Engineer: The target is a peptidase C39-like domain-containing protein from Gammaproteobacteria: MPAAKKKQAFGFSCGAASLLCAAVELGGTLPAGLTATDALRTNMCEVELYKITSGAITGGVVKPFDPTKAGYSYPHNVALAARSLGLNVTIYMDGFLATALSVLYPQCEEQCIKAGFPVIHGKPPALAANRRALIVVTTFLIGLHYVMERPGGGYMDPNDGEDFADFKAMNGVSKAYGHTGITLVLEREVVV

The starting minibinder is: NPFDMSPEELRLYMRILGLLRRAAAADGPEQERLLAEARRLAAEFHRRYPEYATQEKKPITGF

A model of the two together, with the target as the first chain:
């Protein structure tokens, strides 16, 4: 599977961009029938996913979707968007920080369970070759951000559309990412 | 403004976040006390502004 990277098109579309790259690497069904190359070269697929990951589709037809105003993507909506691409999602919530952050999102775990996704308390296992992870991180004091982790511990950060060898390299001196303990592990749905 | 948080909403939300950051740095009874206060304020926040609980509105902090 070719390595996929993409700079997010909008200030808060990191969940959609990370999911798109994971879907390309996992061989998921892409929105609008685009090829992997076109999905990564244009913003069309990211925008279609962002409608779902932002929760805008659940709001009905009265409000037109504006990706410059759609805001953050919550984990349950990213999981729903991943399911729409033929991907299975398991959500891991690890450690005290994930528990403490659930105070800000008291429905986060409940929404994932209600949407039909398994939620496991603990660290995810090391990623097998057929899996990718979306890592939920904080940025500085504020913000919700998503990055994609690959087997072997490499990352793609949609903030700049670049690959990094590990979390420390990605973080460097200019990004203050803190892992929330929330991880979405993605794999292609197996048809029996 | 995509998030539309009022100054009153933002002030309360940032107070909850501050408590959570302090709790993360604390331990034992102090950590428990800070988490309990954060939960109380978060419950009040979601009671006053139920649109954040239903995700009709999103905080600018992402949390």
């Amino acid at each position: 599977m070719p390595a996929a990277k993409k700079k997010q098109a909008f200030g808060f579309s990191c969940g959609a961009a990370s999911l798109l790259c994971a879907a390309v690497e996992l061989g998921g069904t892409l929105p609008a029938g685009l090829t992997a190359t076109d999905a990564l070269r244009t913003n069309m697929c990211e925008v279609e996913l962002y409608k779902i990951t932002s929760g805008a589709i659940t709001g009905g037809v009265v409000k037109p979707f504006d990706p410059t105003k759609a805001g953050y993507s919550y984990p349950h909506n990213v999981a729903l968007a991943a399911r729409s691409l033929g991907l299975n999602v398991t959500i891991y919530m690890d450690g005290f920080l994930a528990t403490a952050l659930s105070v800000l999102y008291p429905q986060c775990e409940e929404q994932c369970i209600k949407a039909g996704f398994p939620v496991i308390h603990g660290k995810p296992p090391a990623l097998a070759a057929n899996r990718r992870a979306l890592i939920v991180v904080t940025t500085f004091l504020i913000g919700l951000h998503y990055v994609m982790e690959r087997p072997g511990g490499g990352y793609m950060d949609p903030n700049d559309g670049e690959d990094f060898a590990d979390f420390k390299a990605m973080n460097g001196v200019s990004k203050a990412y803190g892992h929330t303990g929330i991880t979405l592990v993605l794999e292609r749905e197996v048809v029996v | 403004n995509p998030f539309d948080m009022s100054p009153e909403e933002l002030r309360l939300y940032m107070r909850i976040l501050g408590l959570l950051r302090r709790a993360a740095a604390a331990d034992g009874p102090e950590q428990e006390r800070l988490l309990a206060e954060a939960r109380r304020l978060a419950a009040e926040f979601h009671r006053r502004y139920p649109e954040y609980a239903t995700q009709e509105k999103k905080p600018i902090t992402g949390f």

Analyst: All structures and binding outcomes here are computed predictions, not measurements.

Engineer: Binder Ala53, in helix 3, has no reliable contacts, since the starting design cannot be placed confidently. Would Ala53Leu hold the target more firmly?

Analyst: Yes, far more firmly in the prediction, and this becomes the parent sequence. Leu53 rests against target Pro106 and makes a backbone hydrogen bond to Gln107. The larger hydrophobic side chain probably provides an anchor.

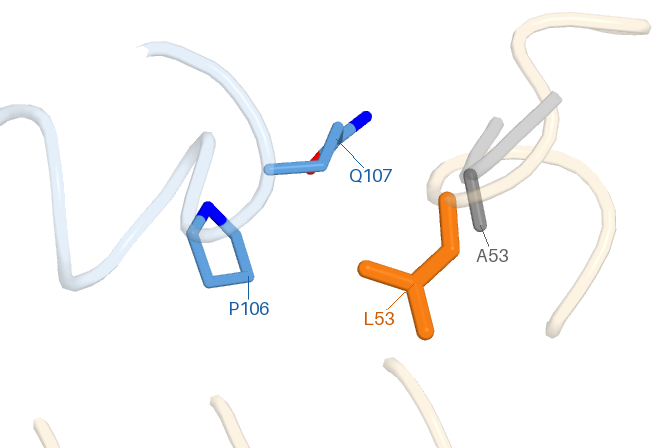
Ala53Leu is shown with the old side chain gray, the new one orange, and target Pro106 and Gln107 blue. The close-ups each come from a single predicted structure, whose polar contacts are dashed; the text follows the consensus of the predictions, so the two can differ.

Engineer: In the binder's loops, Phe3 touches target Phe12, Lys69 and Gly71, while Lys58 touches target Gly71 and Tyr74 and hydrogen-bonds to the backbones of Ser54, Ala70 and Tyr72. Which binds more tightly, Phe3Asn with Lys58Arg, or the parent sequence?

Analyst: The parent sequence, as modelled. Asn3 trades its packing for a hydrogen bond to target Lys69's backbone, and Arg58 loses target Ala70 and Tyr74. Either replacement could be responsible.

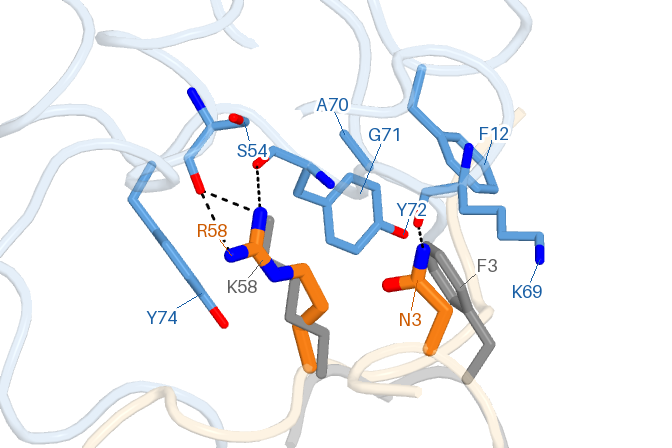
Phe3Asn and Lys58Arg appear with target Phe12, Lys69, Ala70 and Tyr74.

Engineer: Binder Ala24, in helix 1, meets target Phe96; binder Arg39, in helix 2, meets target Val103. Does Ala24Ser with Arg39Met raise binding?

Analyst: No, it lowers predicted binding. Met39 keeps Val103, but Ser24 leaves Phe96 and only grazes target Leu97. A hydroxyl may suit this greasy patch poorly, though neither replacement is isolated.

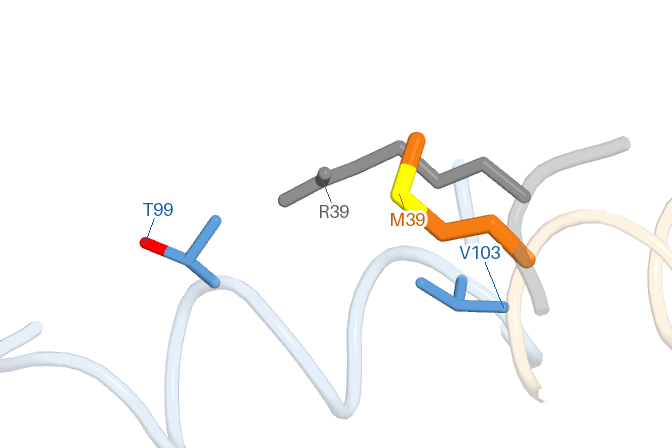
Arg39Met appears beside target Thr99 and Val103.

Engineer: On the binder's helices, Tyr13, Leu35 and Arg39 touch target Leu104, Phe96 and Val103, respectively. Do Tyr13Phe, Leu35Phe and Arg39Lys together hurt or help?

Analyst: They hurt computed binding. Each keeps its partner, with Phe13 adding target Tyr105 and Phe35 adding target Thr99 and Val103. However, binder Leu20 and Ala42 lose Val103, and Leu53 loses its hydrogen bond. Extra bulk may displace neighboring contacts.

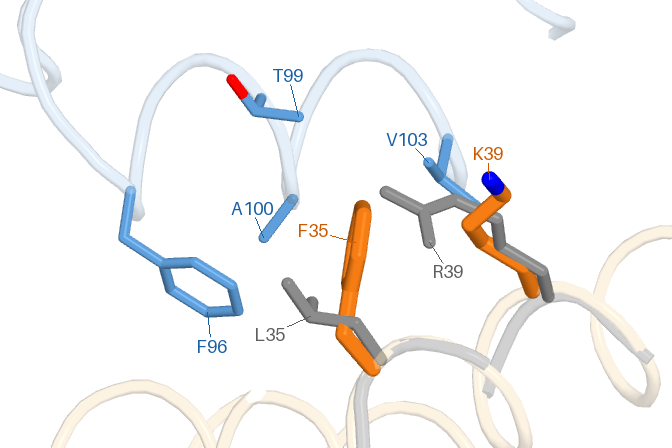
Leu35Phe and Arg39Lys appear near target Phe96 and Val103, with the old binder overlaid on the new pose.

Engineer: Binder Ala42, in helix 2, sits against target Val103. Would Ala42Pro give a firmer hold?

Analyst: No, a far weaker predicted one, with no reliable placement. Proline lacks the backbone hydrogen a helix needs and probably distorts this one.

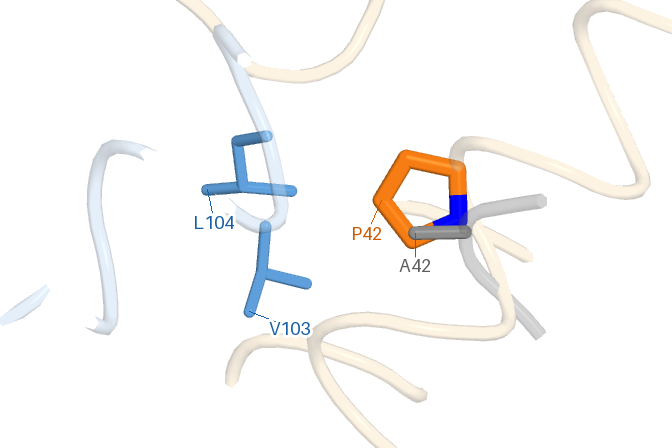
Ala42Pro is overlaid on the earlier pose beside target Val103 and Leu104.

Engineer: Binder loop residue Gln55 touches target Tyr74 and hydrogen-bonds to Gln111. Which binds more tightly, Gln55Glu or the parent sequence?

Analyst: Neither; the predictions look equivalent, so the parent sequence stays. Glu55 keeps Tyr74 and bonds to target His76 and Gln107 instead, while binder Phe3, Ile16 and Gln31 lose contacts. Gains and losses may cancel.

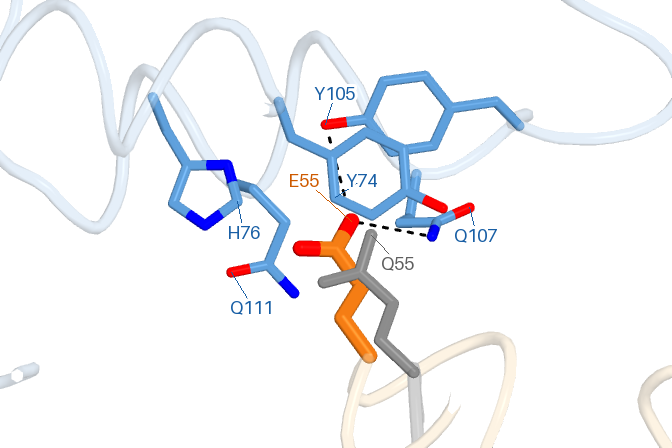
Gln55Glu appears among target Tyr74, His76, Gln107 and Gln111.

Engineer: Binder Leu20, in helix 1, nestles against target Ala100, Val103 and Leu104. Does Leu20Met raise binding?

Analyst: No, modelled binding falls. The binder shifts, and Met20 meets target Ala98, Thr99 and Ala100. Branched leucine seems to fit the Val103 and Leu104 surface better than flexible methionine.

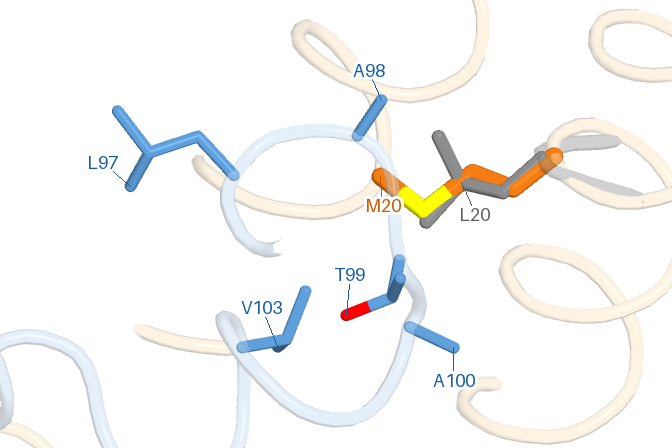
Leu20Met appears near target Ala98, Thr99, Ala100 and Val103, with the old binder overlaid on the new pose.

Engineer: Gly62, in the binder's tail, brushes target Tyr72, Tyr74 and Leu144. Does Gly62Ala hurt or help?

Analyst: Neither, by prediction, so it is not kept. Ala62 only skims target Phe12, Tyr72 and Leu144. A methyl apparently fits but adds little.

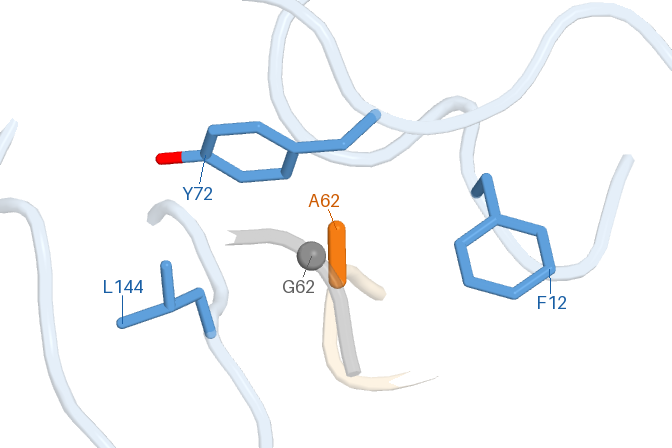
Gly62Ala appears with target Phe12, Tyr72 and Leu144.

Engineer: Binder Arg39 leans on target Val103, and binder Tyr52, in helix 3, grazes target Gln107. Would Arg39Asp with Tyr52Glu hold more firmly?

Analyst: No, the expected hold is far weaker, with no dependable pose. Aspartate puts charge near hydrophobic Val103 without arginine's long nonpolar stem, which may be costly, but Glu52 could also contribute.

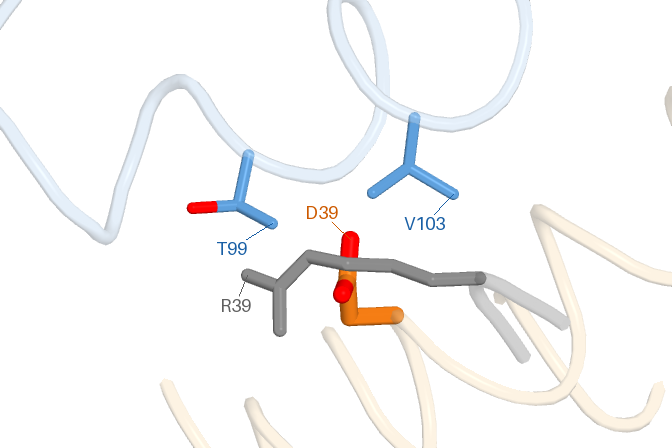
Arg39Asp appears beside target Thr99 and Val103.

Engineer: Binder Ala38, in helix 2, just reaches target Val103, and Gly62 brushes target Tyr72, Tyr74 and Leu144. Which binds more tightly, Ala38Phe with Gly62Ile, or the parent sequence?

Analyst: The prediction favors the parent sequence. Phe38 presses on target Ala100 and Val103, while Ile62 skims only Tyr72. Binder Leu20 swaps target Val103 and Leu104 for Phe96, and Ala42 loses Val103, suggesting crowding from one or both replacements.

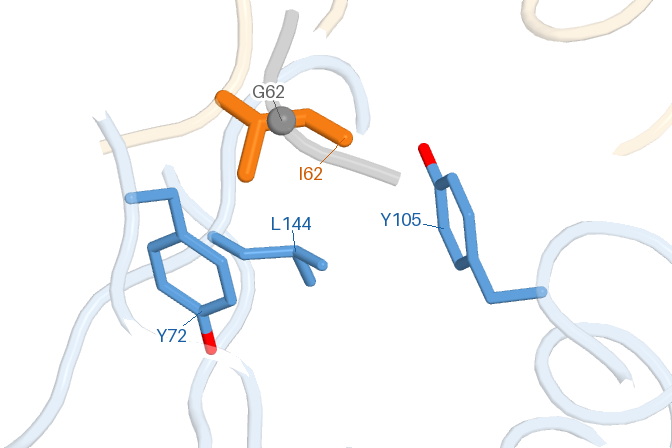
Gly62Ile appears with target Tyr72, Tyr105 and Leu144.

Engineer: Returning to binder Ala42, against target Val103, does Ala42Glu raise binding?

Analyst: No, predicted binding drops sharply, and no trustworthy pose emerges. Together with the proline result, this suggests the position needs a small, uncharged, helix-friendly residue.

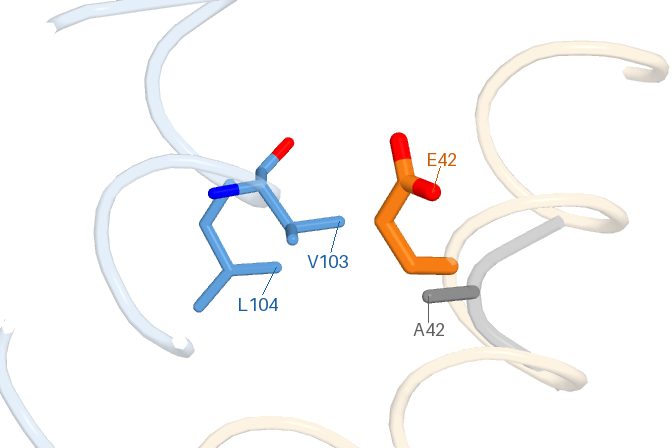
Ala42Glu appears beside target Val103 and Leu104.

Engineer: Pro59, in the binder's tail, lightly contacts target Tyr72 and Tyr74. Does Pro59Lys hurt or help?

Analyst: It greatly hurts modelled binding, leaving the placement uncertain. Such light contacts do not explain that; perhaps proline's rigidity shapes the tail.

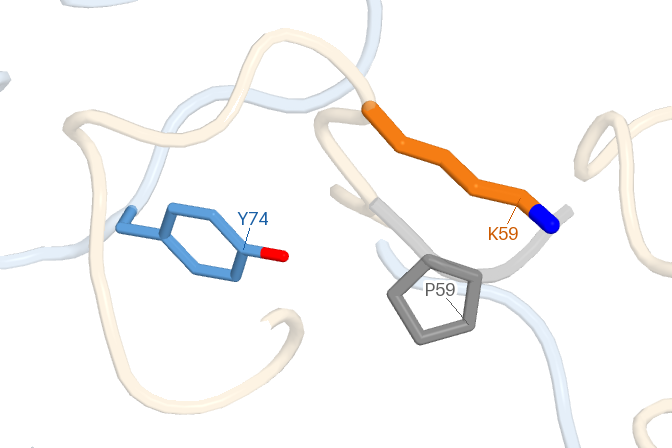
Pro59Lys is overlaid on the earlier pose beside target Tyr74.

Engineer: Binder Asn1 and Glu37 have no steady target contacts. His46, in helix 2, touches target Leu104 and Pro106 and hydrogen-bonds to Leu104's backbone. Would Asn1Gln, Glu37Gln and His46Phe together hold more firmly?

Analyst: Yes, far more firmly as computed, making this the parent sequence. Neither glutamine makes steady contact, and Phe46 keeps only Pro106. The binder shifts: its Ala24 reaches target Leu141, Leu35 reaches Ala100, and Arg39 bonds to Leu97's backbone, while its Phe3, Ile16 and Gln31 lose contacts. A nonpolar ring may suit Pro106, but no single replacement can be credited.

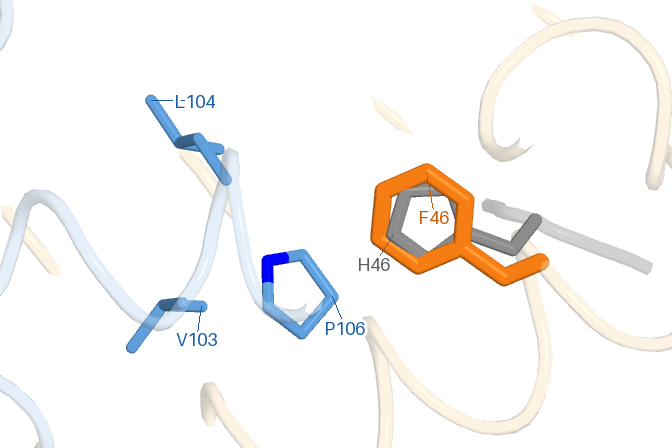
His46Phe appears with target Val103, Leu104 and Pro106.

Engineer: In binder helix 1, Leu12 has no lasting target contact, and Arg21 grazes target Leu141. Which binds more tightly, Leu12Ala with Arg21Leu, or the parent sequence?

Analyst: The new design is predicted to, and it becomes the parent sequence. Ala12 still lacks steady contact, and Leu21 brushes target Ile142. Another shift undoes the contacts just gained, but binder Gln31 regains target Phe96, and Lys58 settles against target Gly71 and Tyr72. The replacements' own contacts explain little, so the benefit may be indirect.

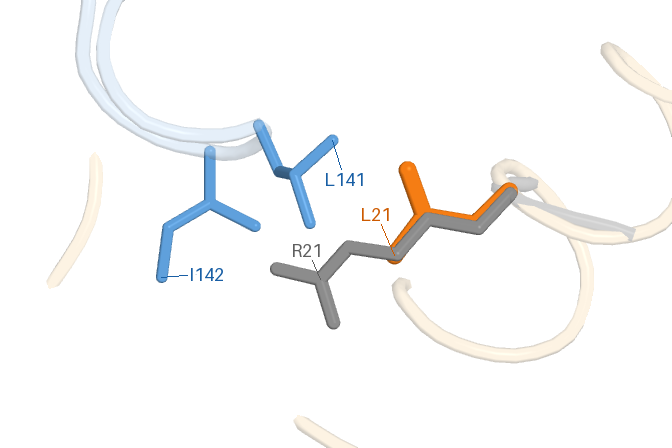
Arg21Leu appears near target Leu141 and Ile142, with the old binder overlaid on the new pose.

Engineer: Binder Ala38 skims target Val103, and the binder's terminal Phe63 sits among target Ser73, Tyr74, Pro75, Tyr105, Val136, Leu144, Tyr146 and Ile182. Does Ala38Asp with Phe63Leu raise binding?

Analyst: No, computed binding falls steeply, with no convincing pose. Leucine may underfill that pocket, aspartate may be unwelcome beside Val103, or both.

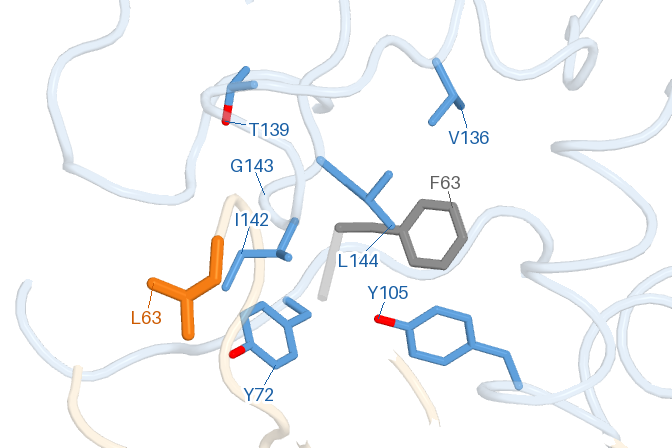
Phe63Leu is overlaid on the earlier pose near target Tyr105, Val136 and Leu144.

Engineer: Which design is best overall?

Analyst: The one carrying Asn1Gln, Leu12Ala, Arg21Leu, Glu37Gln, His46Phe and Ala53Leu, which has a confident interface and far better predicted binding than the start: QPFDMSPEELRAYMRILGLLLRAAAADGPEQERLLAQARRLAAEFFRRYPEYLTQEKKPITGF

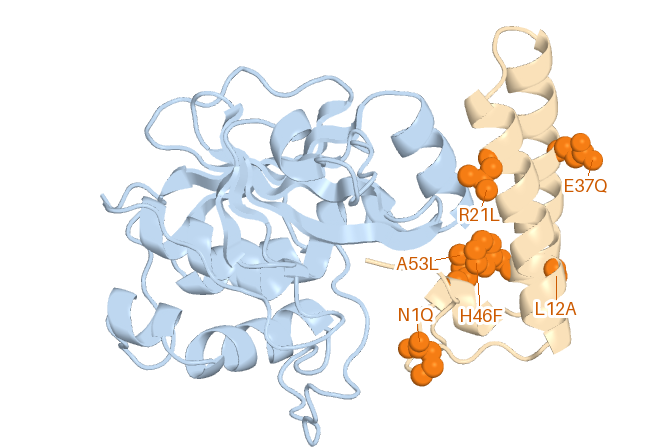
The final complex shows the target pale blue and the binder pale orange, with changed side chains as orange spheres.

Engineer: What does this target want from a binder?

Analyst: The predictions favor well-fitted hydrophobic side chains along the target's Phe96 to Pro106 stretch. Binder Leu53 and Phe46 cover target Pro106, with Leu53 the only individually isolated gain. Binder Leu20 fits target Ala100, Val103 and Leu104, while binder Ala23, Ala24, Gln31 and Leu35 surround target Phe96.

They also favor a tail that keeps Pro59, hydrogen-bonds through its backbone to target Tyr72 and Tyr105, and fills the pocket with aromatic Phe63.

They disfavor proline or glutamate at binder position 42, methionine at 20 and lysine at 59. More tentatively, since those replacements come in combinations, they argue against aromatic bulk at 35 or 38 and acidic residues at 38 or 39, facing target Val103.